Q: The target is the phosphohistidine phosphatase SixA from Alcanivoracaceae: MRLYIVRHGEAESRASNDADRALTGRGRTGVAEIWQSLQRDGVQVARLVHSPYVRARQTAEVIGKYYPGVGLEACDLITPDDPVMPVIDWLADQPTLEGCVLVSHMPLVAALTGALAEGVSARIPFSVGTVACLDMEVAAVGGGRLIWTRSPG

The starting minibinder is: SLAEKFVKMIDEGKDDGAILKVFKSLAKELAKETGEPIKFSEKDAKKFVKEFRKAYLEKKPDNPVQILIDLVDLLLDTGDIDKTLKTMKKMMRS

Here is the predicted structure of the unmutated complex.
Amino acid sequence: MRLYIVRHGEAESRASNDADRALTGRGRTGVAEIWQSLQRDGVQVARLVHSPYVRARQTAEVIGKYYPGVGLEACDLITPDDPVMPVIDWLADQPTLEGCVLVSHMPLVAALTGALAEGVSARIPFSVGTVACLDMEVAAVGGGRLIWTRSPG
Amino acid sequence: SLAEKFVKMIDEGKDDGAILKVFKSLAKELAKETGEPIKFSEKDAKKFVKEFRKAYLEKKPDNPVQILIDLVDLLLDTGDIDKTLKTMKKMMRS
Repeated sequence: MRLYIVRHGEAESRASNDADRALTGRGRTGVAEIWQSLQRDGVQVARLVHSPYVRARQTAEVIGKYYPGVGLEACDLITPDDPVMPVIDWLADQPTLEGCVLVSHMPLVAALTGALAEGVSARIPFSVGTVACLDMEVAAVGGGRLIWTRSPG
Repeated sequence: SLAEKFVKMIDEGKDDGAILKVFKSLAKELAKETGEPIKFSEKDAKKFVKEFRKAYLEKKPDNPVQILIDLVDLLLDTGDIDKTLKTMKKMMRS
């Protein structure tokens, strides 16, 4: 089962509220270029799940342009300071992980990837817009393998 | 690593000023790796060092280096010192 863990695209440095910081034009372009390429390479997307933070929702919206039949789902479990284990429990309750995209934040995206991927013990750097592809056998700690990562630029 | 050095300096009883210099270098390294600009102030950095030292010496968690790295990444992602300190307390209780 292919699970995609995504850090939101480049966001503006300032806003009155961090949750409302929007993607920059460069951030939107970087996300679009990756996902245009991934779609062309045959990547299938069945679900677009995103943090309620504006920068994560906007990243999911950009991805969704390449998969117009796929709706967006907000998930309160994948905000920047959320713990890993509730996310894994939530993944275990899903009927499938196939083509599931999680749009979230550092440090959670790195912690979740490292927990799910067998033999990944070091912090995996997620620059803004990075996509990690996992091949999941089971939604559990060590239940999958890291196949690749892609970053803008 | 700079994160290991930070924790070691607390164990050695180094003052907050010396630890702050290592914190700034760690934050620059992590910001460069993840492409995030530094959004937090000198005041926030000083507050982080003071509160981390206090919490670390009180709780002595098993994985302090990973806790430190995760908290700096959270601070870099959000720019929110109050959220970061709340999360610090939660992470050190486990």

A: All structures and outcomes here are computed predictions, and none has been measured in an experiment.

Q: The first design changes the binder's aspartate 73 to glutamine and lysine 83 to histidine. Asp73, in helix 4, lies against the target's Met106 and Pro107 and forms a salt bridge with its Arg123. Lys83, in helix 5, pairs with target Asp81. What happens?

A: This is predicted to diminish binding greatly, leaving no reliable binding pose. Both changes weaken a charge pairing, so either could be responsible.

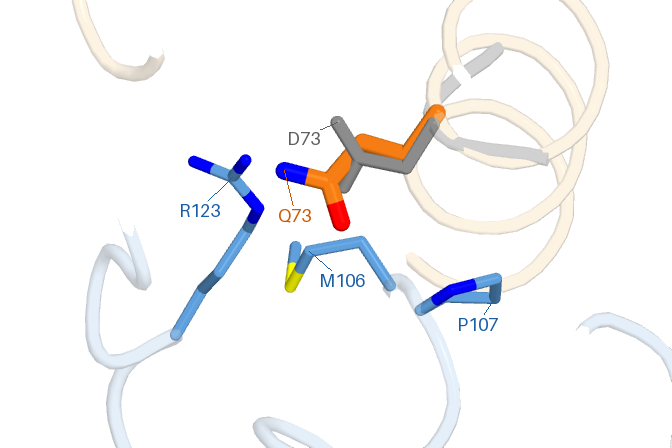
Aspartate 73 to glutamine, overlaid on the earlier pose near Met106, Pro107 and Arg123, with the old side chain gray, the new one orange and target residues blue. In every panel, a dashed line is a polar contact in that particular model; only those that persist from model to model count as bonds in the text.

Q: What about glutamate 36 to glutamine with leucine 74 to glutamate? Glu36, in a binder loop, makes a salt bridge with target Arg7. Leu74, in helix 4, rests on target Pro80, Asp81 and Pro107.

A: The design comes out far behind in the prediction, with its placement uncertain. Glutamine lacks the charge to pair with Arg7, and Glu74 would put an acid beside prolines and another acid, probably a poor match.

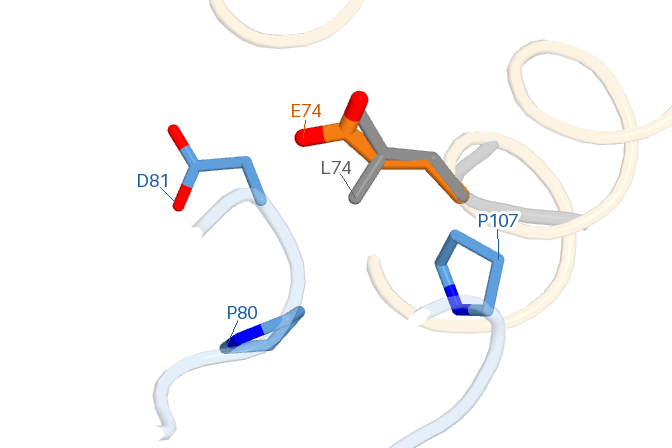
Leucine 74 to glutamate, overlaid on the earlier pose near target Pro80, Asp81 and Pro107.

Q: Suppose glutamate 36 goes to methionine, and threonine 87, which touches target Asp81 from helix 5, goes to asparagine.

A: That is a much poorer predicted binder, without a dependable pose. Losing the salt bridge to Arg7 is a plausible cause, though Asn87 may contribute.

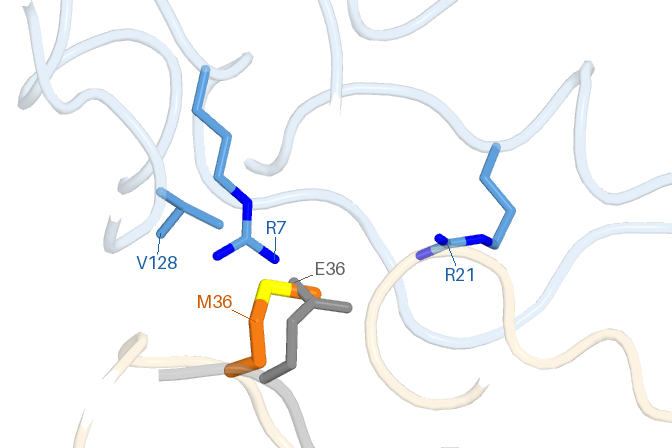
Glutamate 36 to methionine, with target Arg7, Arg21 and Val128.

Q: And glutamate 36 to valine with leucine 74 to serine, at the contacts with Arg7 and the target's prolines?

A: The pair is predicted to be very damaging, and no clear arrangement emerges. Valine cannot pair with arginine, and serine is probably too small and polar to cover the prolines.

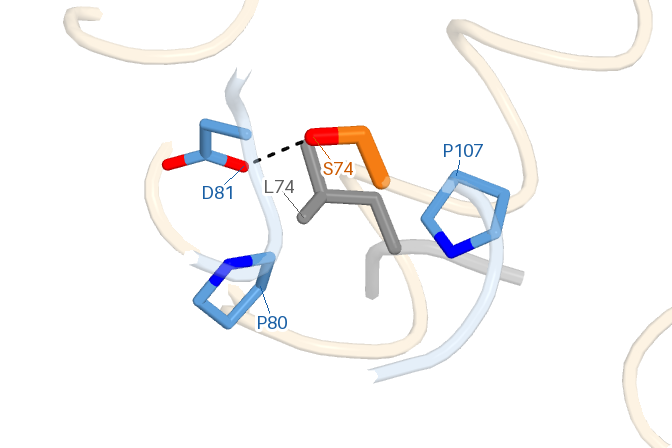
Leucine 74 to serine, with target Pro80, Asp81 and Pro107.

Q: Another design combines glutamate 36 to methionine with aspartate 77 to asparagine. Asp77, in helix 4, forms salt bridges with target Arg7 and Arg55, hydrogen bonds to His8, has a backbone hydrogen bond with Arg21 and touches Met106. How does it fare?

A: It falls far behind in the prediction and has no trustworthy pose. Both acids facing Arg7 are gone. This pocket of arginines and histidine is the kind that holds phosphate, so it likely prefers a negative charge.

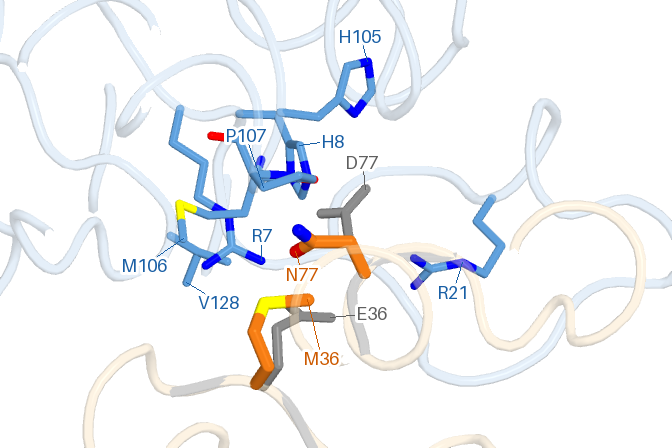
Aspartate 77 to asparagine and glutamate 36 to methionine, overlaid on the earlier pose near target Arg7, His8, Arg21, His105 and Met106.

Q: How about aspartate 73 to asparagine and lysine 83 to leucine, the binder's partners for Arg123 and Asp81?

A: Predicted binding diminishes sharply, and the binder's position is unresolved. Asparagine keeps aspartate's shape, which suggests charge matters at 73, but the other salt bridge is removed too.

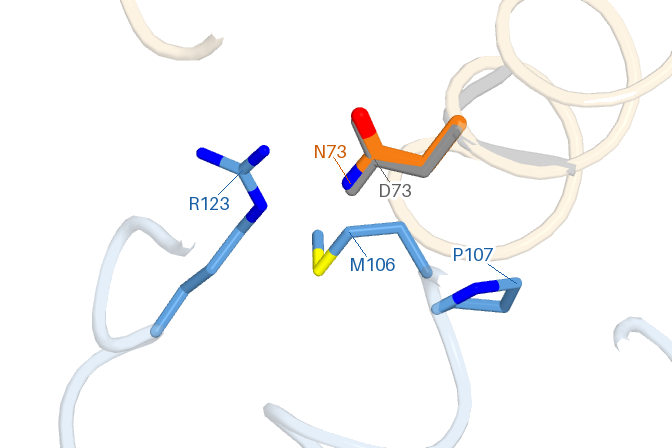
Aspartate 73 to asparagine, overlaid on the earlier pose near target Met106, Pro107 and Arg123.

Q: What if glutamate 36, opposite Arg7, changes to leucine, and leucine 74, on the prolines, to phenylalanine?

A: This makes a far poorer predicted binder, with no credible pose. Position 36 again loses its charge, and the aromatic ring at 74, though hydrophobic, may fit badly.

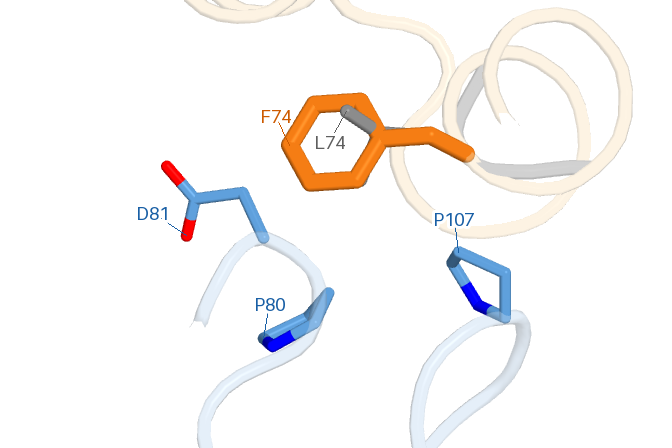
Leucine 74 to phenylalanine, overlaid on the earlier pose near target Pro80, Asp81 and Pro107.

Q: Now take glutamate 33 to histidine and lysine 39 to glutamate. Glu33, in helix 2, pairs with target Arg123. Lys39, in a loop, touches target Ser13 and Arg21, whose positive charge it shares.

A: The prediction puts this far behind, with no settled pose. An acid near Arg21 looks sensible, but any benefit may be outweighed by losing the salt bridge at 33. Glu39 could also be harmful itself.

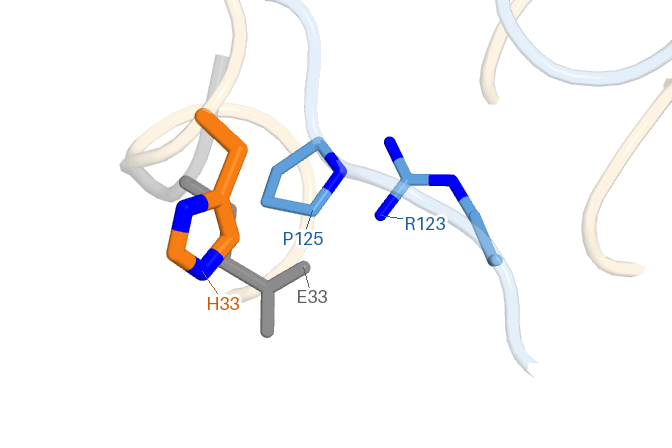
Glutamate 33 to histidine, overlaid on the earlier pose near target Arg123 and Pro125.

Q: And aspartate 73 to leucine, opposite Arg123, with threonine 78 to arginine? Thr78, in helix 4, sits against target Asp18 and Pro80.

A: These are predicted to be highly damaging, and the docking is uncertain. Arginine could in principle pair with Asp18, but it may crowd the site, while Leu73 offers Arg123 no charge.

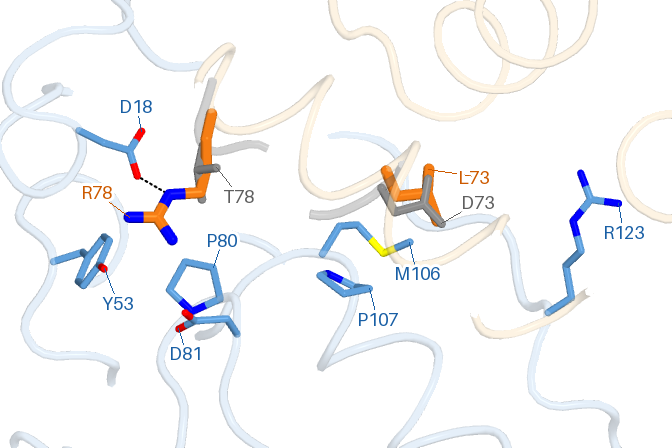
Threonine 78 to arginine and aspartate 73 to leucine, with target Asp18, Pro80, Met106, Pro107 and Arg123.

Q: What about glutamate 33 to phenylalanine and isoleucine 69 to valine? Glu33 pairs with Arg123, which Ile69, in helix 4, only grazes.

A: It is a poorer predicted binder, though the drop is less severe than the earlier ones. The pose is again unreliable. The lost salt bridge seems a likelier cause than trimming a marginal contact.

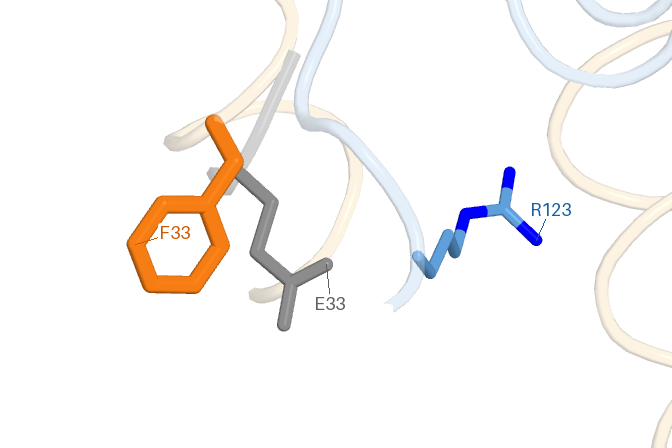
Glutamate 33 to phenylalanine, with target Arg123.

Q: Consider leucine 30 to proline with leucine 74 to tyrosine. Leu30, in helix 2, leans on target Arg123, and Leu74 on the proline patch.

A: Together they are predicted to diminish binding heavily, and no convincing complex forms. Proline may disrupt the helix, and tyrosine may be too bulky for the patch.

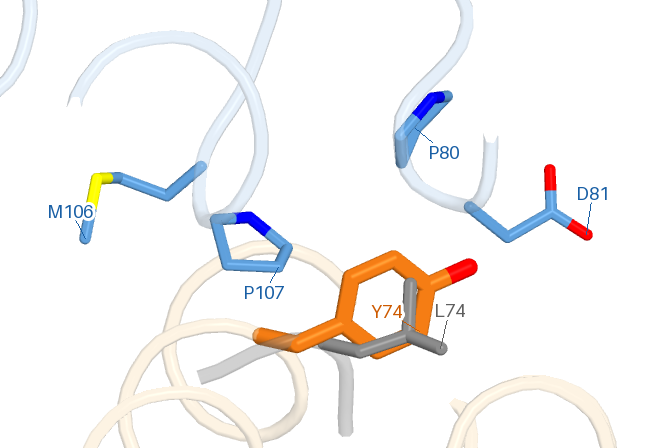
Leucine 74 to tyrosine, with target Pro80, Asp81, Met106 and Pro107.

Q: What of leucine 74 to phenylalanine with lysine 83 to arginine? Both old residues touch target Asp81.

A: This also comes out far behind in the prediction, lacking a firm pose. Arginine preserves the positive charge at 83, so suspicion falls mainly on the ring at 74.

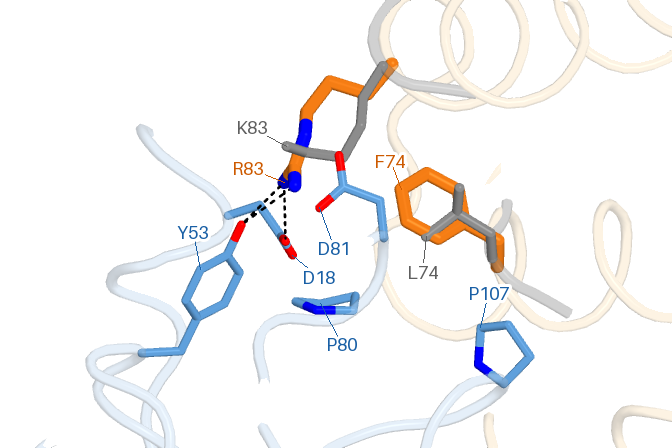
Leucine 74 to phenylalanine and lysine 83 to arginine, with target Asp18, Tyr53, Pro80, Asp81 and Pro107.

Q: Next is proline 37 to lysine with lysine 83 to isoleucine. Pro37, in a loop, just brushes target Ser13, while Lys83 has its salt bridge to Asp81.

A: The pair is predicted to boost binding, and this design becomes the current lead, with both changes carried forward. Lys37 has no lasting target contact, and Ile83 rests against Asp81 without a charge pairing. These contacts do not explain the gain, and neither change can be credited alone. The salt bridge at 83 does appear dispensable, which points to position 73 in the earlier designs that changed both.

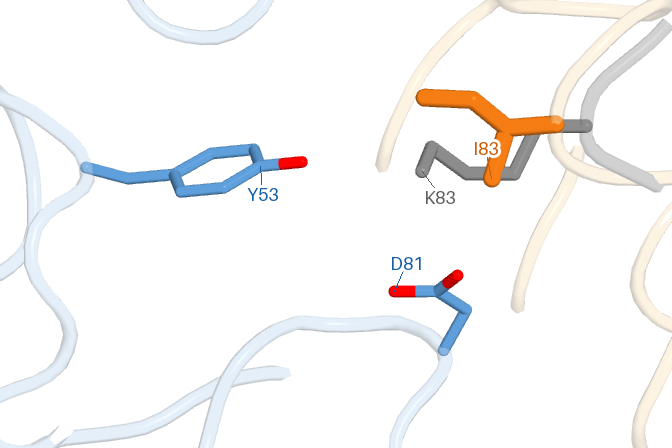
Lysine 83 to isoleucine, with target Tyr53 and Asp81.

Q: On that lead, what do lysine 39 to tyrosine and leucine 74 to asparagine do? Lys39 lies against target Arg21, and Leu74 still covers Pro80, Asp81 and Pro107.

A: They give a much poorer predicted binder whose pose is in doubt. Polar asparagine probably cannot replace leucine's packing, and this obscures any effect of Tyr39.

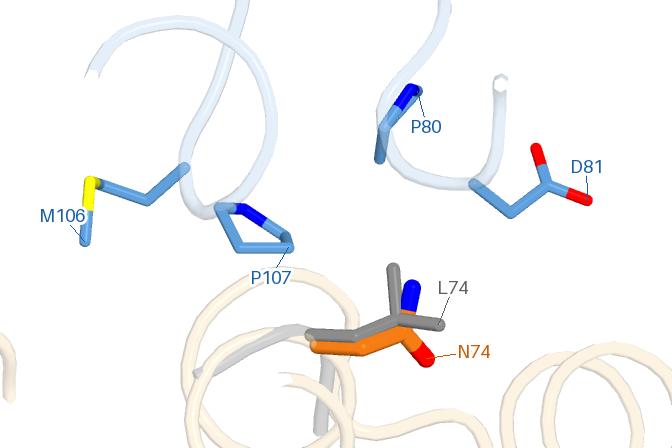
Leucine 74 to asparagine, overlaid on the earlier pose near target Pro80, Asp81, Met106 and Pro107.

Q: And leucine 30 to phenylalanine with isoleucine 69 to methionine? In the current lead, both pack against target Arg123.

A: These are predicted to be tolerated, with about the same result, so the lead stays. Both new side chains still touch Arg123, and binder Asp77 gains a backbone hydrogen bond with target Arg55. This packing seems to accept different hydrophobic shapes.

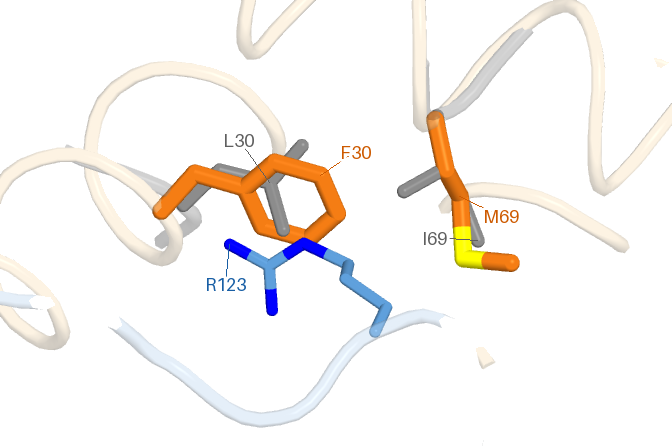
Leucine 30 to phenylalanine and isoleucine 69 to methionine, with target Arg123.

Q: How about glutamate 36 to glutamine and aspartate 73 to asparagine, the partners of Arg7 and Arg123?

A: The design lands far behind the current lead in the prediction, with no reliable placement. Both changes keep shape while removing charge, strongly suggesting that at least one of these salt bridges is needed.

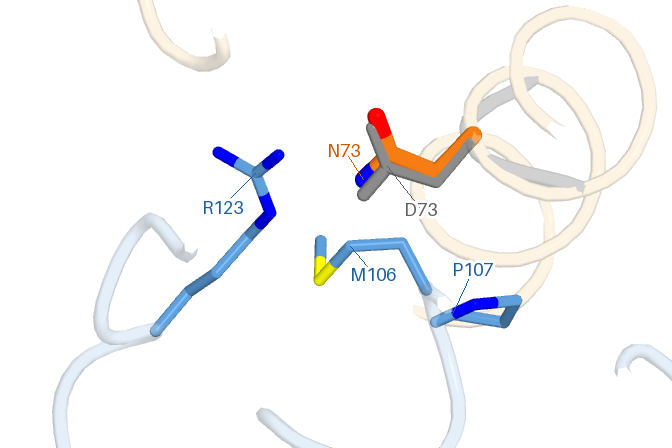
Aspartate 73 to asparagine, overlaid on the earlier pose near target Met106, Pro107 and Arg123.

Q: What if glutamate 36, paired with Arg7, goes to aspartate, and leucine 74, beside Asp81 and the prolines, to lysine?

A: That is predicted to be severely damaging, leaving the pose undefined. Aspartate keeps the charge but may not reach Arg7. Lysine might attract Asp81, but probably suits the prolines poorly.

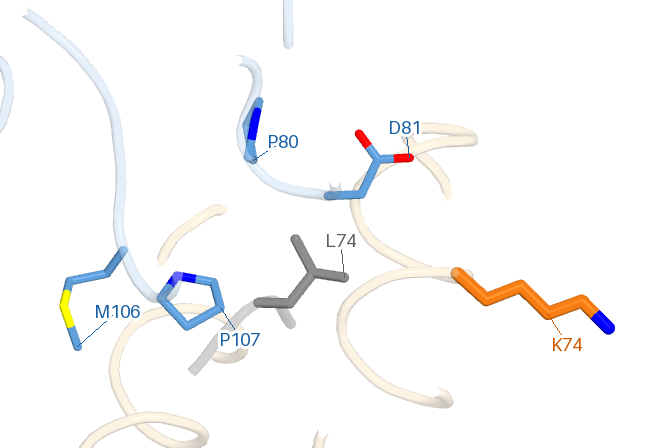
Leucine 74 to lysine, overlaid on the earlier pose near target Pro80, Asp81, Met106 and Pro107.

Q: What about alanine 31 to serine with aspartate 77 to glutamate? Ala31, in helix 2, has no persistent target contact. In the current lead, Asp77 engages target Arg7, Arg55, His8, His105, Arg21 and Met106.

A: This is a far better predicted binder and becomes the current lead. Glu77 keeps the salt bridges and hydrogen bonds and adds packing against target His8, Pro80 and His105, while Ser31 makes no steady contact. Glutamate's extra methylene probably fills the pocket better while retaining the charge, although a contribution from Ser31 cannot be excluded.

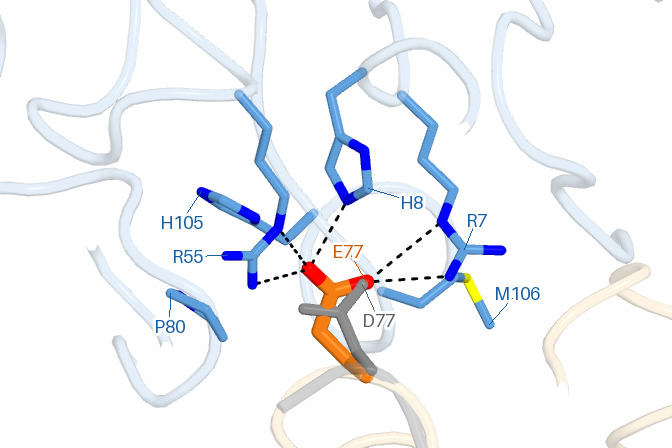
Aspartate 77 to glutamate, with target Arg7, His8, Arg55, Pro80, His105 and Met106.

Q: Which design is best overall?

A: That one, which has a confidently modelled interface and comes out far ahead of the start in the prediction. It carries alanine 31 to serine, proline 37 to lysine, aspartate 77 to glutamate and lysine 83 to isoleucine.

Its sequence is: SLAEKFVKMIDEGKDDGAILKVFKSLAKELSKETGEKIKFSEKDAKKFVKEFRKAYLEKKPDNPVQILIDLVDLLLETGDIDITLKTMKKMMRS

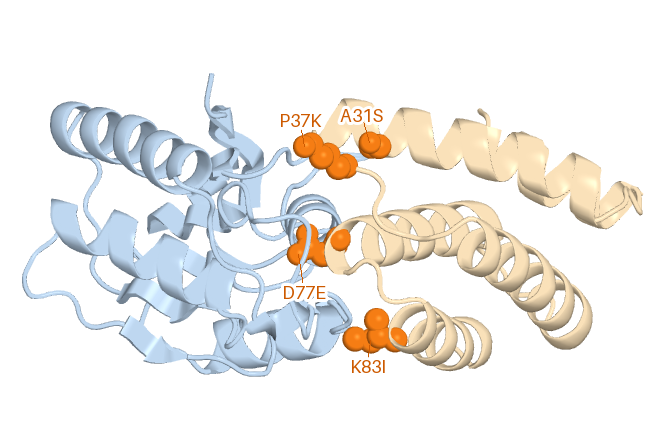
The whole final complex, with the target pale blue, the binder pale orange and side chains that differ from the start as orange spheres.

Q: What does this target want from a binder?

A: The predictions favor acids facing its arginines, next to a well-fitted hydrophobic contact. Binder position 77 is central, with glutamate apparently best at filling the pocket of target Arg7, His8, Arg55 and His105. Binder Glu36 also pairs with Arg7, while Glu33 and Asp73 pair with Arg123. Leucine is favored at 74, against target Pro80, Asp81 and Pro107.

Supporting contacts come from binder Thr34 on target Phe126, Asp70 on Pro107, Thr78 on Asp18 and Pro80, and Ile83 and Thr87 on Asp81. Position 83 seems not to need a charge, and 30 and 69 accept other hydrophobic residues.

The predictions argue against neutralizing the acids at 33, 36, 73 and 77, and against polar, charged or aromatic replacements at 74. Because every change came with another, these preferences are inferred from recurring patterns and contacts.